User: What is the starting design, and how does it sit?

Target, a DUF5662 family protein from Fictibacillus: MPAYGKYLLYIFEHKLNVFIECWKLGLYVQAFTHDLSKLHPAEFFTYAKKFYSDEKPSEVEWQYAWLHHQHHNKHHWNYWVVDQLKREAVPIPRKFILEMICDYKSISRR

Starting nanobody, numbered sequentially: EVQLVESGGGVVQPGGSLRLSCVASRITVGTGGMAWYRQTPGNQRDWLATIIIGDIKFYADSVKGRFTVSRDNAKNTVYLQMNSLRPEDTALYYCRDYRYDYWGQGTLVTVSS

This is the structural model for those sequences.
Amino acid sequence: MPAYGKYLLYIFEHKLNVFIECWKLGLYVQAFTHDLSKLHPAEFFTYAKKFYSDEKPSEVEWQYAWLHHQHHNKHHWNYWVVDQLKREAVPIPRKFILEMICDYKSISRR
Amino acid sequence: EVQLVESGGGVVQPGGSLRLSCVASRITVGTGGMAWYRQTPGNQRDWLATIIIGDIKFYADSVKGRFTVSRDNAKNTVYLQMNSLRPEDTALYYCRDYRYDYWGQGTLVTVSS
């Protein structure tokens, strides 16, 4: 079961890094709430297997976890897309654009 | 397997320009988010620019106005146009796919005065 422990450690490290970036921009609520859905069973077990296990999830299992994450997190651009054929997002509120940027910056710390 | 292959790096004088390319295989650049990062020795990788669906673009403050990210869906390629280069832009430049978190091998840019 080291995959679940490794993924949990990643979640805390990622959330801490994003917390730092969000705090610098005054996004105090989002500093705490960023990516909490990763702890939800619909995402946690599948993501842990995807990235930290030799036994990978099926494509369908991965797609369900990915969709859950995208639809539950306003800092992902897919949350704001109504019609995929137009390849357009509705206007994204500034605080979620800033959270996206914090997310991009925190990954660079790896 | 997904591969991202960067090219276009080289040596330029300060004030010069370069265009980096990132060719993707086994993923489609037009439907996902793609990004450019750079890394100097002894430092973490720095985020530079991101392009997402609808050609919405984001830039780090350090490169805004000098760098432009773009893509060509027909060639499955993402570009970074770098203008007004400075010695502090010397780094290994990486492209990244957000959906599957793949990275390229990097292409070296040296800005030498």

Model: Every structure and outcome here is computed, not measured. The binder's framework lies against the target helix bearing Y104 and S108. CDR2 reaches target W77 and R87, and CDR3 meets target W62 and W66.

User: The first trial changes the binder's CDR1: T to W at position 31 and G to V at position 33. Both old residues graze target W77, and T31 also R87. What happens to binding?

Model: It likely drops sharply, with no reliable pose. The added bulk may not fit. The start remains the running best.

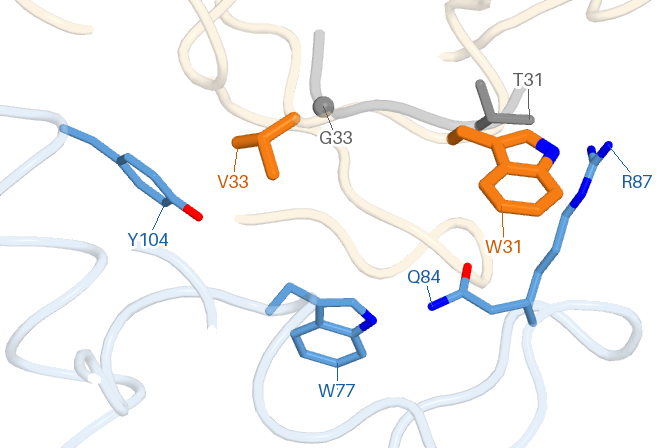
T to W at position 31 and G to V at position 33 near target W77 and R87, with old side chains gray, new ones orange and target residues blue. Throughout, dashed lines are the polar contacts of just the one model drawn; the discussion ignores those that don't recur across predictions.

User: Do I to G at position 53 and I to K at position 56 make it stickier? I53 rests on target W77 and R87; I56 brushes target A89.

Model: Yes, stickier by prediction, making this the running best. G53's backbone hydrogen-bonds to target W77, K56 grazes target I97, and binder Y102 hydrogen-bonds to target K50. The added bonds may outweigh the lost packing.

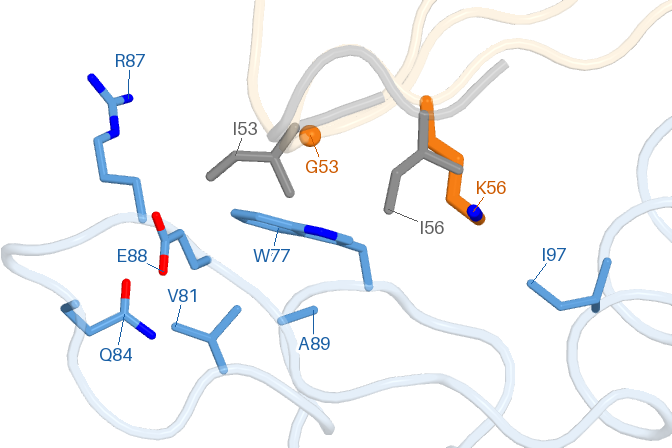
Changes at positions 53 and 56 near target W77, R87 and I97.

User: Is binding preserved, improved or reduced by G to N at position 53 and K to S at position 56, which hold those new contacts?

Model: Predicted binding is reduced. The binder docks differently, with both residues hydrogen-bonding to target R94, apparently a poorer arrangement.

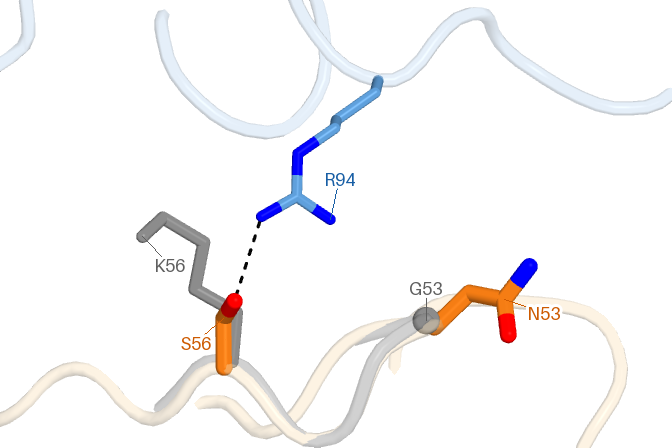
Changes at positions 53 and 56, superimposed near target R94.

User: What happens with I to F at position 52, G to L at position 53 and R to L at position 99? I52 and G53 contact target W77; R99 lies on target W66.

Model: Binding likely falls steeply, and no convincing pose emerges. Crowding around target W77 is one possibility.

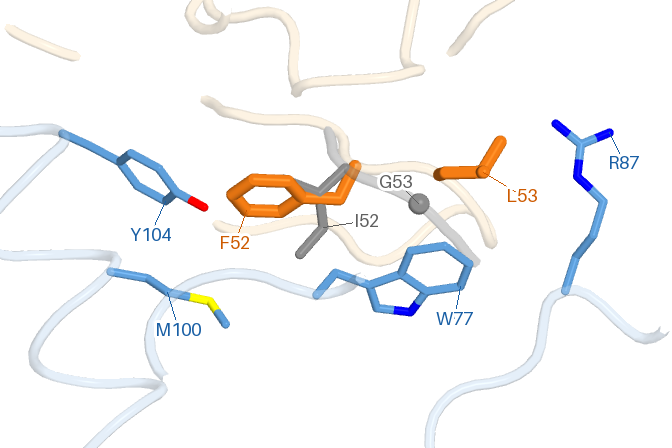
Changes at positions 52 and 53, overlaid near target W77 and R87.

User: Do G to I at position 53 and R to Y at position 99, from those same contacts, make it stickier?

Model: Yes, in the model, and both carry forward. I53 regains target W77 and R87, though binder Y102 loses its bond. Y99 packs against target W62 and W66 and hydrogen-bonds to E59, plausibly because tyrosine offers both a ring and a hydroxyl.

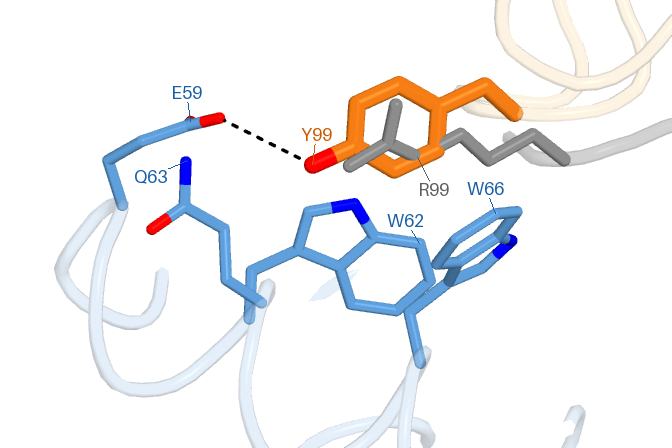
R to Y at position 99 beside target E59, W62 and W66.

User: How does binding fare with G to K at position 32, which skims target W66, and Y to W at position 99, which holds those three contacts?

Model: It is predicted to be greatly reduced. K32 finds no stable partner, and W99 keeps only target W66. Tryptophan may be unable to reproduce tyrosine's fit.

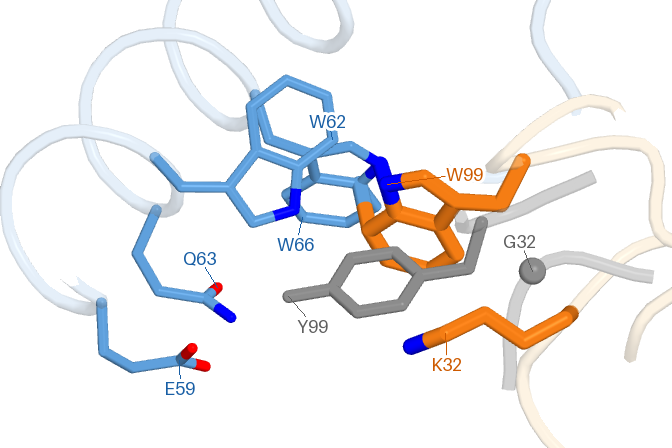
Changes at positions 32 and 99 near target E59, W62 and W66.

User: What happens with T to N at position 28, T to K at position 31 and G to Y at position 54? T28 has no steady partner, T31 grazes target W66, and G54 grazes target R87.

Model: Binding likely rises, and all three join the running best. N28 stays free, K31 forms a salt bridge with target E59, and Y54 covers target V81, R87 and E88. Binder D101 gains a backbone hydrogen bond with target R110. Charge pairing and added surface could both help.

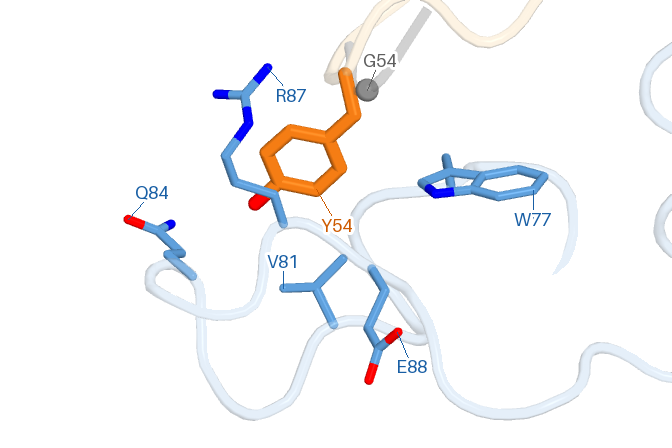
G to Y at position 54 beside target V81, R87 and E88.

User: Do Y to V at position 54, on that loop, and K to M at position 56, now against target W77, make it stickier?

Model: No, it is modelled as less sticky. V54 no longer reaches target V81, and M56 only brushes target I92, suggesting lost coverage.

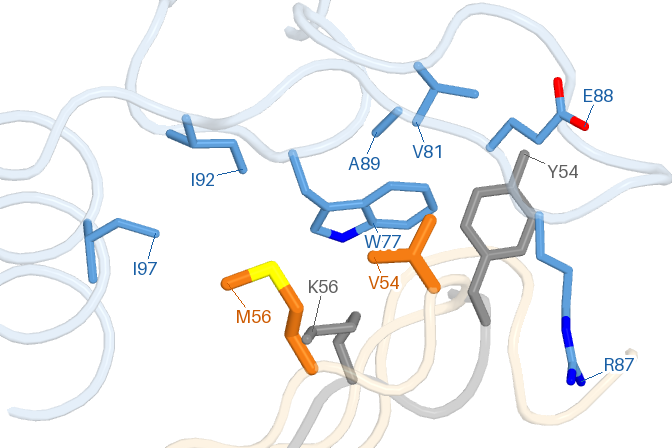
Changes at positions 54 and 56 near target W77, V81 and I92.

User: How does binding respond to T to I at position 50 and Y to T at position 100? T50 touches target Y104; Y100 packs against target K50 and W62 and hydrogen-bonds to E59.

Model: It is predicted to be much reduced. I50 keeps its contact, but T100 holds nothing, the pose shifts, and binder Y99 loses target E59. Y100 may anchor CDR3.

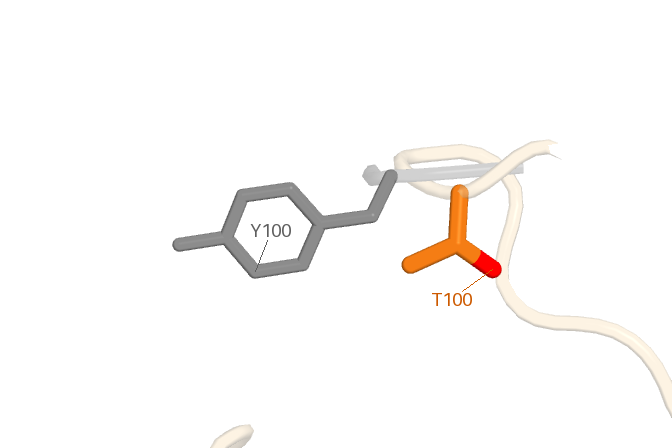
Y to T at position 100, with the designs superimposed.

User: What about K to S at position 31, I to L at position 53 and Y to I at position 99? K31 pairs with target E59, I53 touches target W77, and Y99 spans target E59, W62 and W66.

Model: Binding likely plunges. S31 is unpaired and L53 moves to target N78. I99 keeps target W66, and its backbone hydrogen-bonds to target W62. Both changed links to target E59 vanish, a plausible cost.

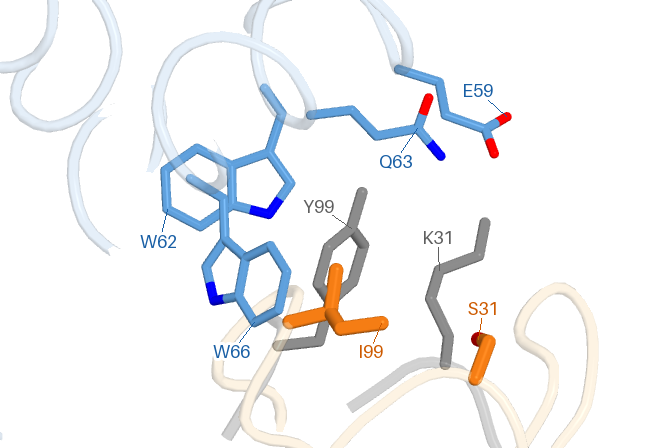
Changes at positions 31 and 99 near target E59, W62 and W66.

User: Do K to M at position 31 and Y to R at position 99, the same two partners of target E59, make it stickier?

Model: No, far less sticky by prediction. M31 has no lasting contact, and R99 touches only target W66. Arginine's charge apparently cannot substitute, since it does not pair with target E59.

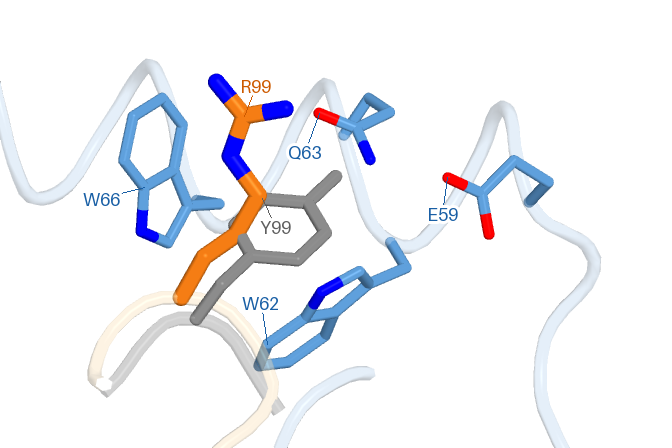
Y to R at position 99 near target E59 and W66.

User: Is binding preserved, improved or reduced by T to I at position 50, on target Y104, and Y to E at position 54, on the target's R87 loop?

Model: Heavily reduced in the model, without a dependable pose. Glutamate might be repelled by target E88, but I50 is also suspect, having appeared in another steep drop.

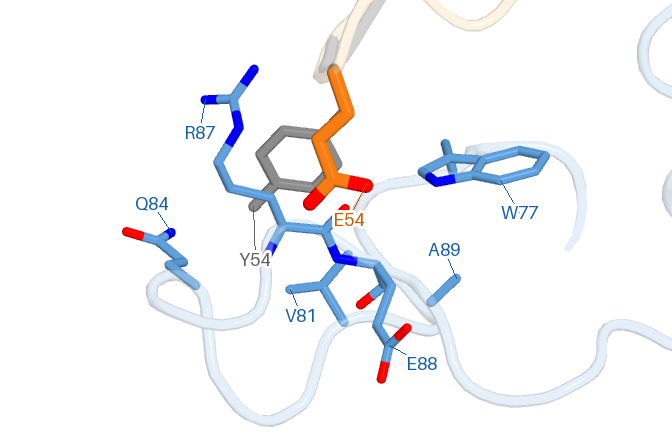
Y to E at position 54, overlaid near target R87 and E88.

User: What happens with Y to G at position 54 and Y to K at position 99, the rings on that loop and on target W62 and W66?

Model: Binding likely goes down. G54 merely skims target R87, while K99 keeps target W66 and hydrogen-bonds to Q63. That bond seemingly cannot repay two lost rings.

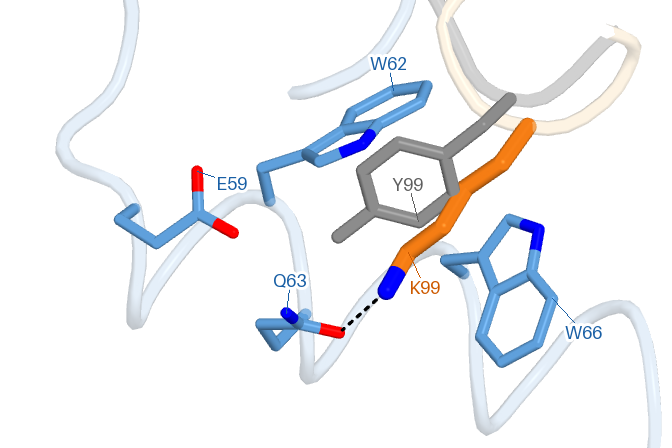
Y to K at position 99 near target Q63 and W66.

User: At those same sites, do Y to K at position 54 and Y to W at position 99 make it stickier?

Model: No, predicted binding is far weaker, with no trustworthy pose. Lysine might be repelled by target R87, though no contacts are available to explain the result.

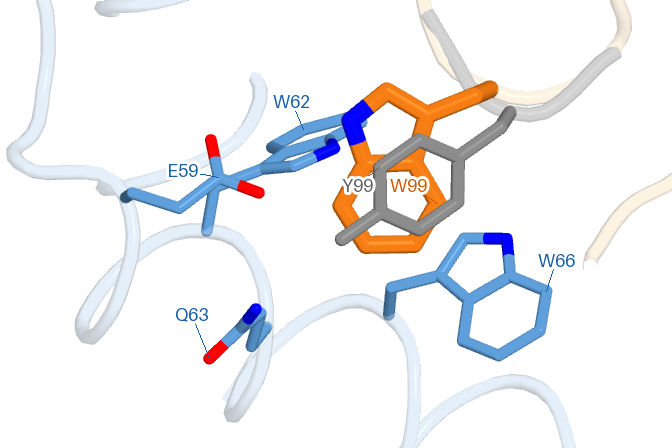
Y to W at position 99, overlaid near target W62 and W66.

User: How does binding fare with I to V at position 52, on target W77, and Y to R at position 99, on target E59, W62 and W66?

Model: It is predicted to be greatly reduced. V52 still touches target W77, while R99 keeps only target W66. That points toward the lost tyrosine without isolating it.

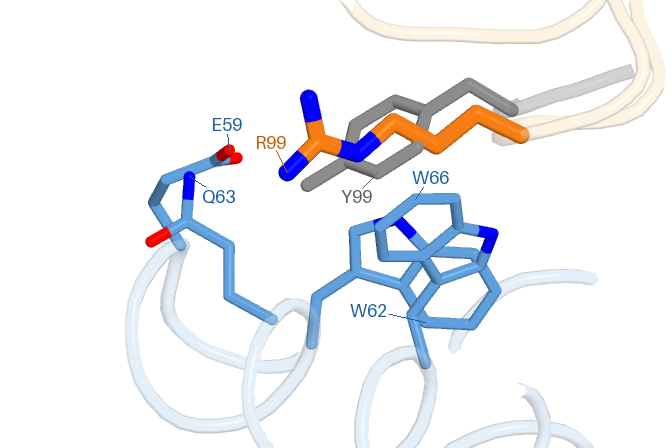
Y to R at position 99 beside target W62 and W66.

User: What happens with Y to D at position 54, on the target's R87 loop, and Y to V at position 98, on target Y104?

Model: Binding likely falls sharply. In a different pose, V98 touches target W77 and Y104, while D54 holds nothing. A short acid probably suits that loop poorly.

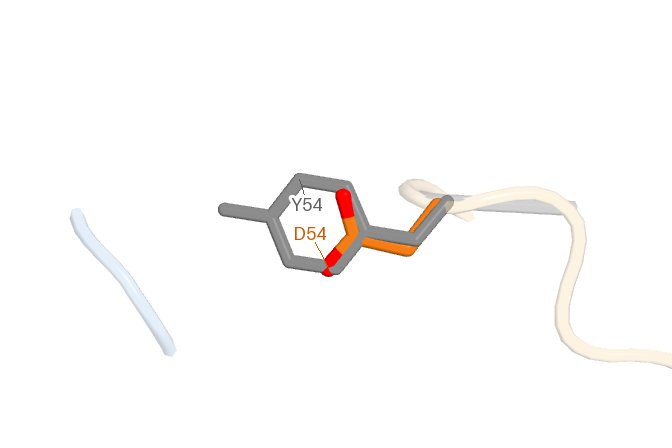
Y to D at position 54, with the designs superimposed.

User: Do I to V at position 53, on target W77, and Y to G at position 99, on target E59, W62 and W66, make it stickier?

Model: No, less sticky as modelled. V53 keeps its contact, but G99 only grazes target F51, and binder Y100 loses target E59 and W62. Y99 may steady its neighbor.

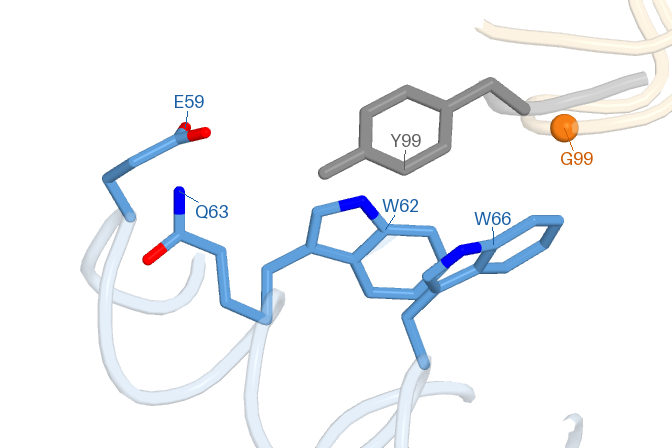
Y to G at position 99 near target E59, W62 and W66.

User: Is binding preserved, improved or reduced by Y to W at position 54 and D to W at position 101? Y54 covers target V81, R87 and E88; D101 touches target F51 and has a salt bridge and backbone hydrogen bond with R110.

Model: Predicted binding is improved, and both carry forward. W54 adds target W77, Q84 and A89, while W101 settles against target Y10, Y47 and F51. Broader ring packing plausibly outweighs the lost salt bridge and binder Y100's lost contact with target W62.

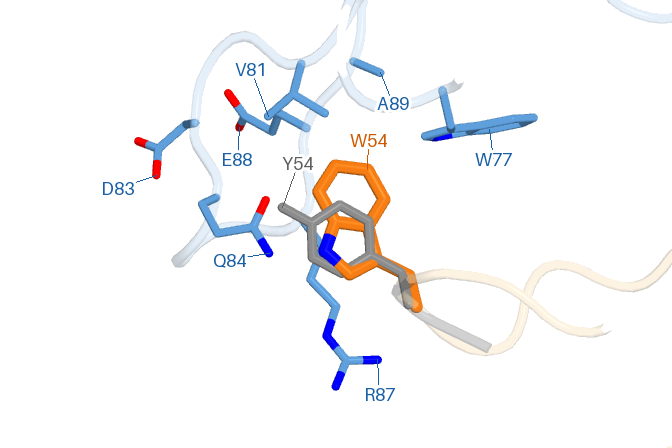
Y to W at position 54 against target W77, Q84, R87 and A89.

User: Which design is best overall?

Model: That one, with a confidently modelled interface and far better predicted binding than the start. It differs by N28, K31, W54, K56, Y99 and W101.

Final sequence: EVQLVESGGGVVQPGGSLRLSCVASRINVGKGGMAWYRQTPGNQRDWLATIIIWDKKFYADSVKGRFTVSRDNAKNTVYLQMNSLRPEDTALYYCRDYYYWYWGQGTLVTVSS

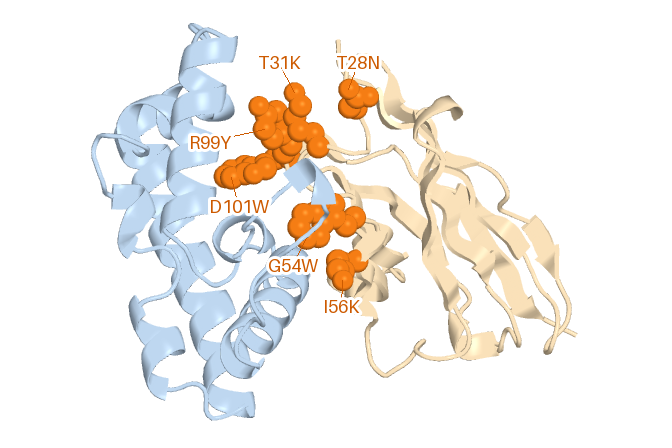
The final complex, with the target pale blue, the binder pale orange and changed side chains as orange spheres.

User: What does this target want from a binder?

Model: The predictions favor aromatic coverage, though every trial combines changes, so individual credit is inferred. Binder Y37, W47, T50, F58 and Y98 surround target Y104, while I52, I53 and K56 pack against target W77.

Position 54 favors a large ring over the target's R87 loop, and position 101 suits tryptophan among the target's aromatics. Tyrosine is favored at 99, against target W62 and W66, and at 100, where it hydrogen-bonds to target E59. K31 is less certain, since its salt bridge is not among the final contacts.

The predictions argue against charged or small residues at 54, replacing the tyrosines at 98 through 100, isoleucine at 50, and added bulk at 31 and 33 together.